Engineer: The binder covers a mostly helical patch on the pathogenicity locus protein from Trichococcus, where greasy side chains lie beside charged ones.

The target sequence is: MNDLQKIPGVGPKMAADLQFLGINRIEDLRDKDPMELYERLCRMTGHRQDPCVLYVFRCAVYYATEKNPEPDKLKWWNWKTEAEPVLSCQKKGDDGNPKKG

The starting nanobody is: QVKLQQSGGGLVQPGGSLRLSCAASESVSGLNVMGWYRQAPGNQRELVATINNGGNAKYADSVKGRFTISRDNAKNTVYLQMNNLEPGDTAVYYCNLIIDLPGGEYERYWGQGTQVTVSS

The two are predicted to dock like this:
Amino acid sequence: MNDLQKIPGVGPKMAADLQFLGINRIEDLRDKDPMELYERLCRMTGHRQDPCVLYVFRCAVYYATEKNPEPDKLKWWNWKTEAEPVLSCQKKGDDGNPKKG
Amino acid sequence: QVKLQQSGGGLVQPGGSLRLSCAASESVSGLNVMGWYRQAPGNQRELVATINNGGNAKYADSVKGRFTISRDNAKNTVYLQMNNLEPGDTAVYYCNLIIDLPGGEYERYWGQGTQVTVSS
């Protein structure tokens, strides 16, 4: 089993996405910003990801950082409470100029 | 800044093959991805395939099993092998480089575009 798959909500596909982002071990998630990870995945894949991906990233960073995690915070769906969890990071048809300028 | 120089492309019959190449003008350190997008007339630009500097690749569903992306970091070059081409693959193909920077910043570079036409 991939080490990343110990993280709640992270199956084989999510683990592959994390590895695509350069996250190969749980410790690589420490001090990462979940929104930045989400936006990076969107721009590197050229389209908006499901918002649940952001919630899983929030849970994953917490899991990797907290020594004594609260059981309710290991439920990725409980991380939905952030306002505007998805800015239009990448829509289909993004011409690739979100940082131009 | 980084310049992306594309080569390859052209006219091919359905079922045929083409290979695209894209070379970056300088080496890129840190986490980055190179790949291709394509744009057909009247459509928005869409991702075809992308590969990070560690060799992890992702593909659009429409090209899985037919296209293969590969990368030679020593040459700063990414390749797209396109097999079993279909008329729906007709588009201008744009090479892309995304470089991650500290603080959530990034840079994005585009190649000049290469026409691929699949026509009987």

Numbering runs sequentially along each chain, not by an antibody scheme. How do the two meet?

Analyst: Every structure and binding effect here is computed, not measured. The binder's L31 and V33, in CDR1, rest on the target's M44, while CDR2 gathers around the target's F20. CDR3 faces the target's R40 and R43, and framework residues touch its T45 and G46. Each design is compared with the parent, the best so far.

Engineer: Sort D100→E, in CDR3, into one of three bins: stronger binder, weaker binder, or no change.

Analyst: A predicted stronger binder, and the new parent. Both acids pack against the target's R40 and form salt bridges with R40 and R43. The binder's L101 backbone now also hydrogen bonds to R40, so the longer side chain may let the loop settle better.

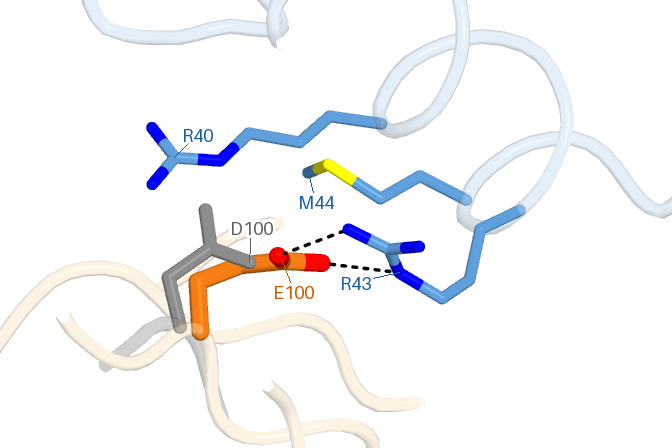
D100→E by the target's R40, R43 and M44, with the old side chain gray, the new one orange and target residues blue. Throughout, dashed lines are the polar contacts of just the one model drawn; only those that persist from model to model count as bonds in the text.

Engineer: Does I98→V, also in CDR3, improve binding?

Analyst: No, predicted binding is far worse, with no reliable docking. Isoleucine lies against the target's R43, and valine, a carbon shorter, may not reach it.

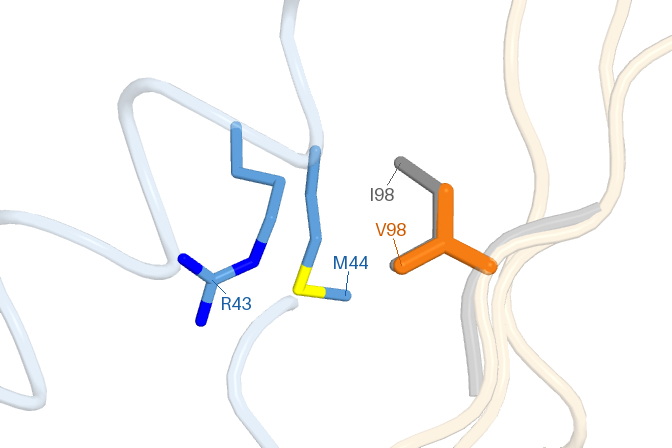
I98→V laid onto the parent's pose, near the target's R43 and M44.

Engineer: Would K58→Y, in CDR2, bind less well than the parent?

Analyst: Yes, less well in the prediction. Lysine forms a salt bridge with the target's D17 and touches F20 and T45. Tyrosine trades all that for the target's H47, and the binder's L47 loses T45. The ring may fit poorly here.

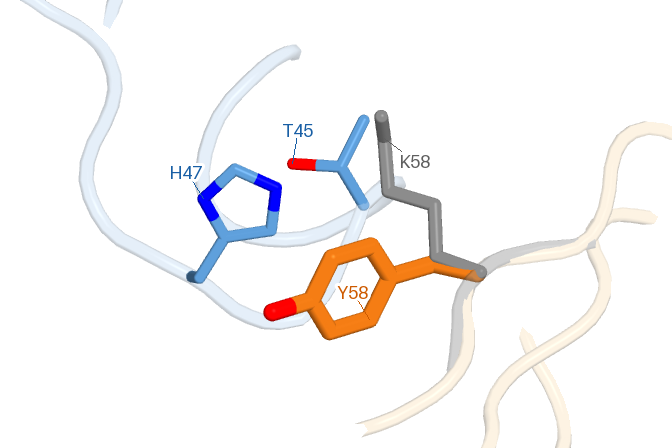
K58→Y, with the parent laid onto the new pose, near the target's T45 and H47.

Engineer: Summarise the binding consequence of Y106→F in CDR3.

Analyst: Greatly reduced predicted binding, with no trustworthy pose. Tyrosine packs against the target's R43. Only its hydroxyl is removed, and the contacts don't explain why that matters so much.

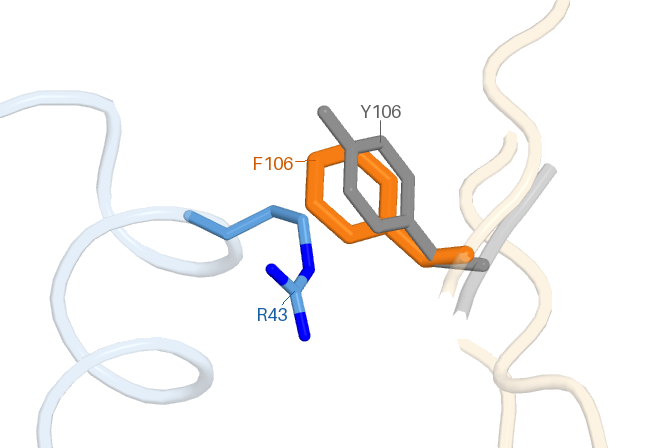
Y106→F laid onto the parent's pose, beside the target's R43.

Engineer: Which bin takes N52→E, in CDR2?

Analyst: A much weaker binder, as modelled, and its placement is uncertain. Asparagine leans on the target's F20 and hydrogen bonds to its backbone. Glutamate is longer, charged and cannot donate a hydrogen bond, which probably spoils that fit.

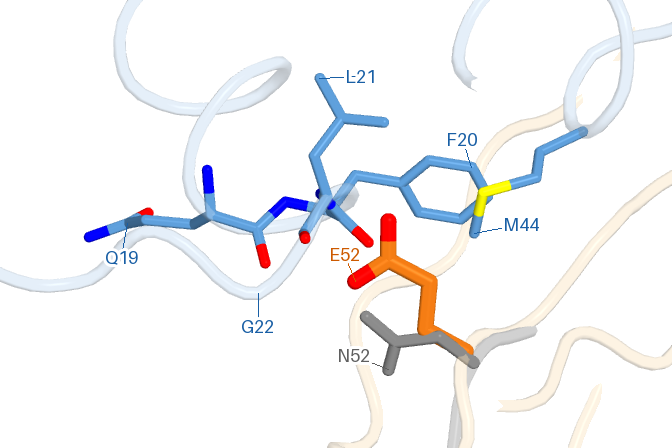
N52→E laid onto the parent's pose, near the target's Q19, F20, L21 and G22.

Engineer: Does E100→P improve binding?

Analyst: No, it is expected to make binding far worse, and no convincing complex emerges. Proline cannot form glutamate's salt bridges with the target's R40 and R43, and it may also distort CDR3.

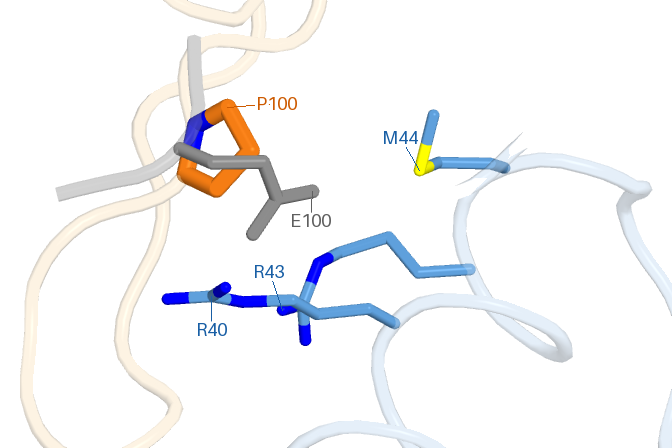
E100→P laid onto the parent's pose, by the target's R40, R43 and M44.

Engineer: Would L31→W + T50→L, in CDR1 and CDR2, bind less well?

Analyst: Yes, predicted binding falls. Tryptophan keeps the target's M44 but loses L21. Leucine keeps the target's F20 and adds T45, but lacks threonine's hydrogen bond to the M44 backbone. The binder shifts, gaining a salt bridge from its D61 to the target's K13 while CDR3 loses packing on R40 and R43. Either substitution could be responsible.

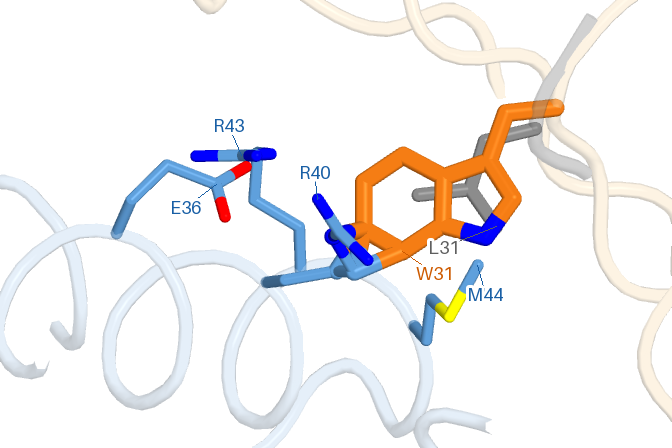
L31→W, with the parent laid onto the new pose, near the target's E36, R40, R43 and M44.

Engineer: What is the binding consequence of L31→F?

Analyst: Greatly enhanced predicted binding, making this the parent. Phenylalanine keeps leucine's contacts with the target's L21 and M44 and adds G22, so the flat ring seems to cover this greasy patch more fully. Elsewhere, the binder's N56 reaches the target's Q19, I98 reaches M44, and R108 hydrogen bonds to the R43 backbone. The losses include E100's salt bridge to R43 and L101's bond to R40.

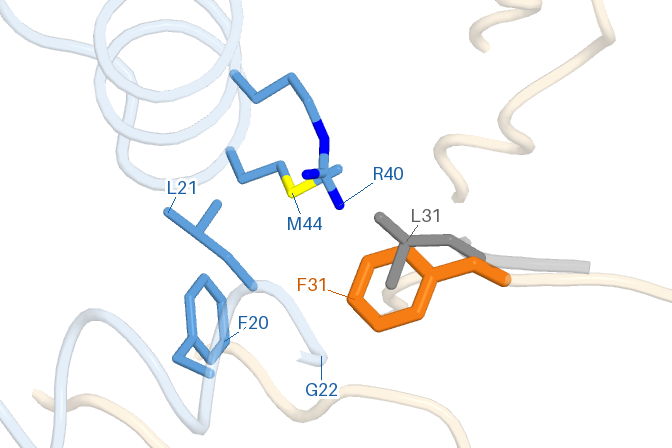
L31→F among the target's F20, L21, G22, R40 and M44.

Engineer: Where does K58→L + I98→L fall: stronger, weaker or unchanged?

Analyst: Stronger in the prediction, and both substitutions carry forward. L58 gives up the salt bridge with the target's D17 and the touch on T45, resting instead on A16 and F20. L98 holds the target's R43 and M44 as isoleucine does. Hydrophobic packing may outweigh an exposed salt bridge, but neither substitution can be credited alone.

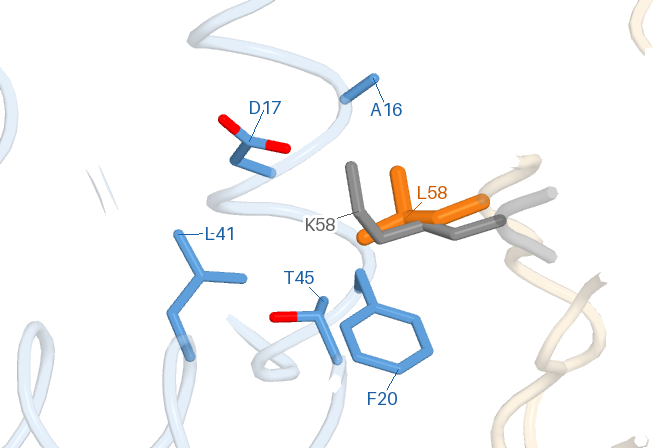
K58→L near the target's A16, D17, F20, L41 and T45.

Engineer: Does T50→K improve binding?

Analyst: No, modelled binding is far worse, without a dependable pose. Threonine sits against the target's F20, where a long, charged side chain probably finds neither room nor a partner.

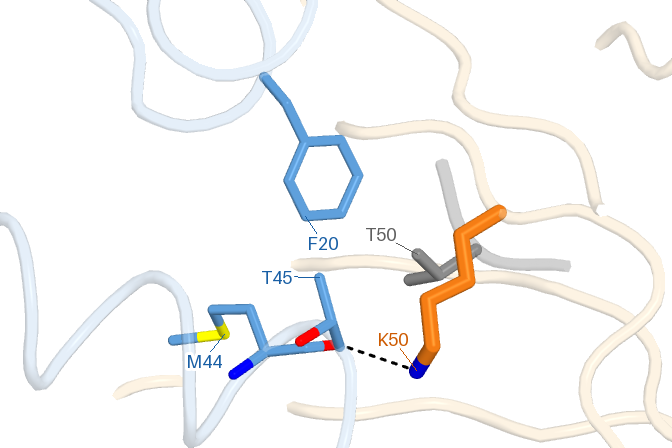
T50→K by the target's F20, M44 and T45.

Engineer: Would F31→M bind less well than the parent?

Analyst: Yes, it is expected to. Methionine still touches the target's L21 and M44 but misses G22, which suggests that the ring's breadth matters.

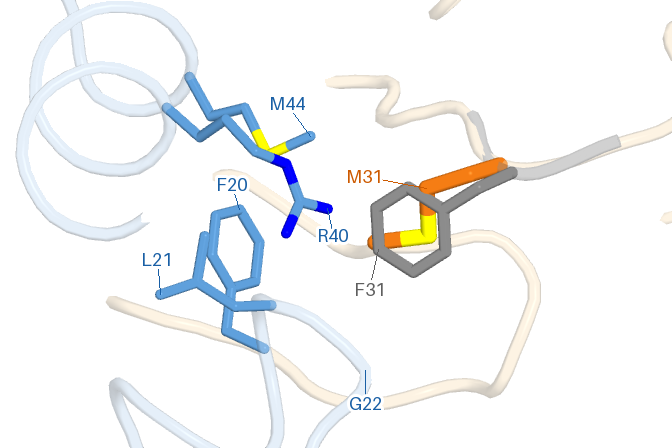
F31→M among the target's F20, L21, G22, R40 and M44.

Engineer: Summarise the effect of F31→W + N56→D.

Analyst: Sharply reduced predicted binding, with no settled placement. In the parent, F31 covers the target's L21, G22 and M44, and N56, in CDR2, touches Q19. Tryptophan may be oversized, or the new charge unwelcome; this pair cannot separate the two.

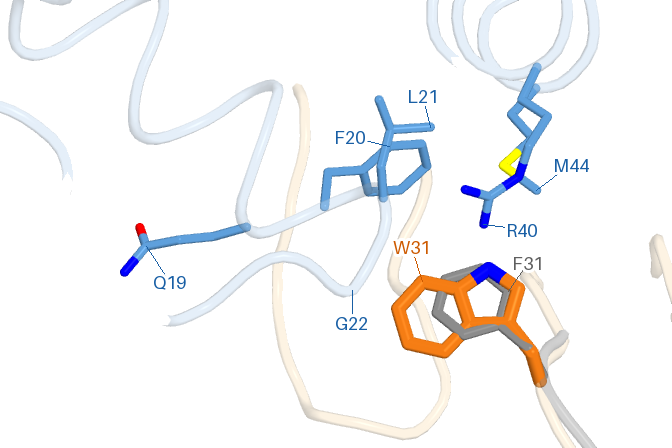
F31→W laid onto the parent's pose, near the target's L21, G22 and M44.

Engineer: Which bin suits R108→Q, in CDR3?

Analyst: No real change is predicted, so the parent stays. Arginine's hydrogen bond to the target's R43 backbone disappears and glutamine makes no lasting contact, so that bond seems to contribute little.

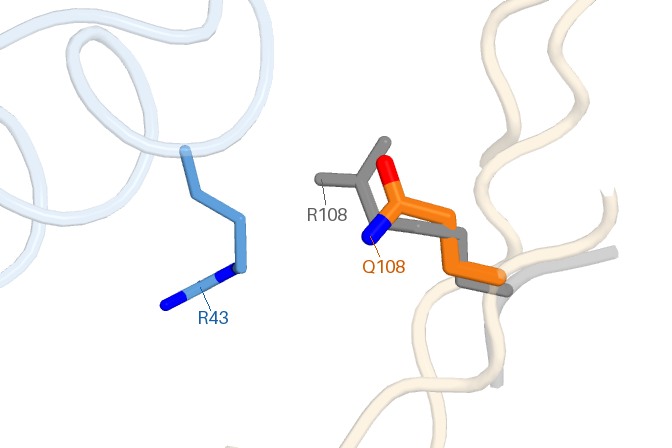
R108→Q near the target's R43.

Engineer: Does L98→V improve binding?

Analyst: No, it makes predicted binding worse. Valine keeps the target's M44 but loses R43, and the binder's E100 stops packing on R40. New contacts from the binder's Y37 and Y106 apparently don't compensate. Again, valine looks too short here.

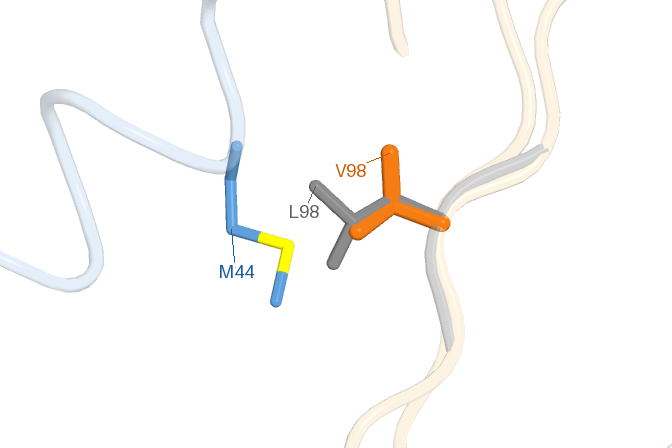
L98→V, with the parent laid onto the new pose, beside the target's M44.

Engineer: Would G54→E + G103→S, in CDR2 and CDR3, bind less well?

Analyst: Yes, much less well in the prediction. Neither glycine has a steady contact. E54 gains a hydrogen bond to the target's N24, while S103 finds no partner. However, the binder's E100 loses packing on R40 and M44, and its Y37 leaves the target's G46. One or both glycines may allow a loop shape that other residues resist.

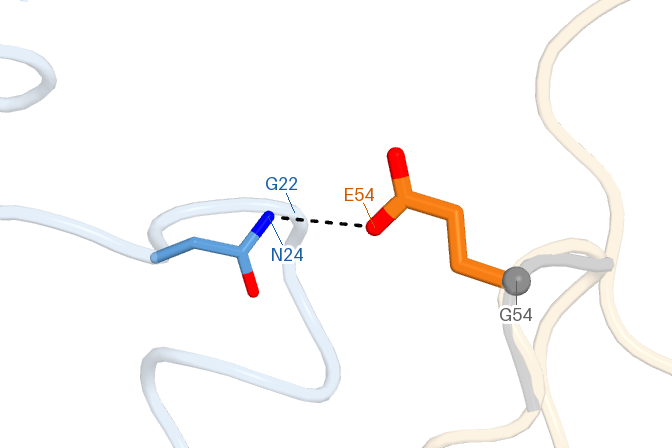
G54→E, with the parent laid onto the new pose, near the target's G22 and N24.

Engineer: What does Y106→F + R108→D mean for binding?

Analyst: Greatly reduced binding, as computed. F106 touches the target's R43 and M44, and D108 replaces the backbone bond with a salt bridge to R43. But the binder shifts, pulling its F31, V33 and Y37 off the target's L21, M44 and G46 respectively. Y106→F fares badly alone in an earlier parent, so it is a suspect, though aspartate may contribute.

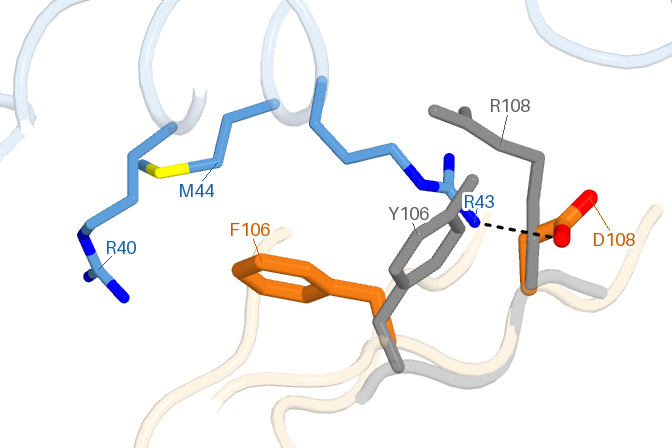
Y106→F + R108→D, with the parent laid onto the new pose, near the target's R40, R43 and M44.

Engineer: Sort L101→Y, in CDR3: stronger, weaker or no change?

Analyst: Essentially no predicted change, and it is not kept. Neither side chain holds the target steadily. The binder's E100 regains its salt bridge with the target's R43, with no evident benefit.

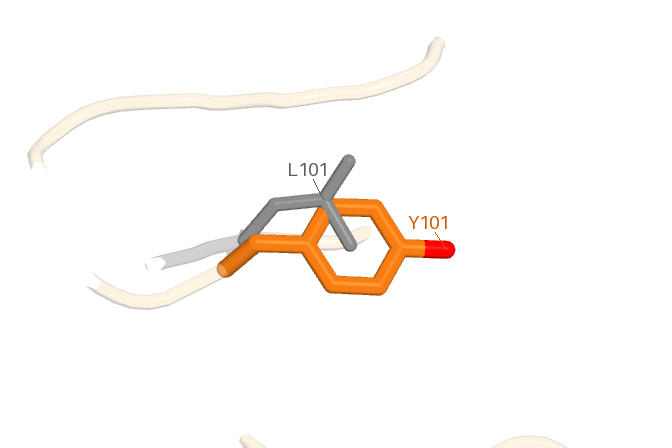
L101→Y, with the parent laid onto the new pose and no target residue close enough to draw.

Engineer: Does F31→N improve binding?

Analyst: No, modelled binding is worse. The small, polar side chain loses the target's L21, G22 and M44, presumably suiting that greasy surface poorly. The pose shifts, and although the binder's E100 recovers its bridge to R43, N52 loses a bond to the target's Q19 backbone and L98 leaves M44.

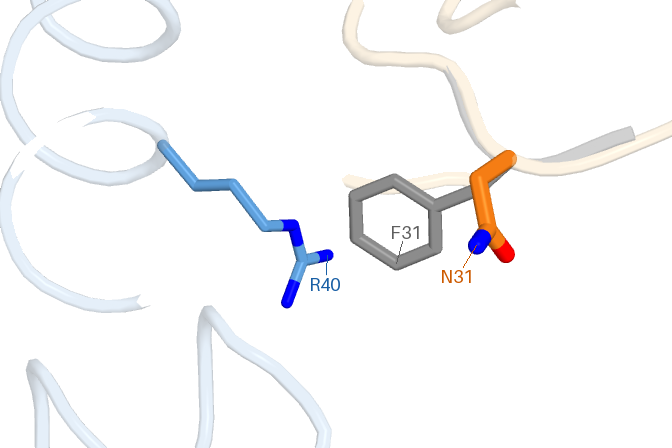
F31→N, with the parent laid onto the new pose, near the target's R40.

Engineer: Would I51→M, in CDR2, bind less well?

Analyst: No, it is expected to bind about as well, and the parent stands. Both side chains only graze the target's F20, so the swap probably matters little to the interface.

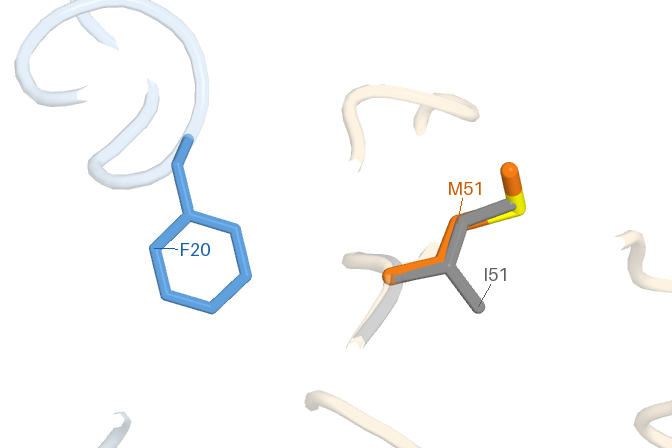
I51→M, with the parent laid onto the new pose, near the target's F20.

Engineer: Which design is best overall?

Analyst: The one carrying L31→F + K58→L + I98→L + D100→E. It is predicted to bind far better than the start, with a confidently modelled interface.

Its sequence is: QVKLQQSGGGLVQPGGSLRLSCAASESVSGFNVMGWYRQAPGNQRELVATINNGGNALYADSVKGRFTISRDNAKNTVYLQMNNLEPGDTAVYYCNLLIELPGGEYERYWGQGTQVTVSS

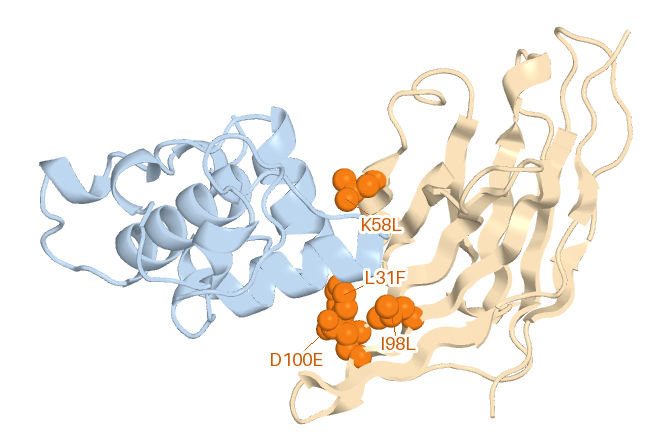
The final complex, with the target pale blue, the binder pale orange and side chains that differ from the start as orange spheres.

Engineer: What does this target want from a binder?

Analyst: The predictions favor hydrophobic cover around the target's F20, L21 and M44, with an acid beside R40. On the binder, that means phenylalanine at 31, supported by V33, and leucines at 58 and 98, though those are judged only as a pair. They favor compact T50 and hydrogen-bonding N52 against the target's F20, glutamate at 100 for R40, and tyrosine at 106 against R43. Binder positions 51, 101 and 108 each tolerate the one substitution tried alone there.

They disfavor long, charged side chains at 50 and 52, smaller ones at 31, tyrosine at 58, valine at 98, proline at 100 and phenylalanine at 106. Tryptophan at 31 and replacing the glycines at 54 and 103 also look risky, though both appear only in paired substitutions. An extra polar contact seems a poor trade when it comes with lost packing at the center of the site.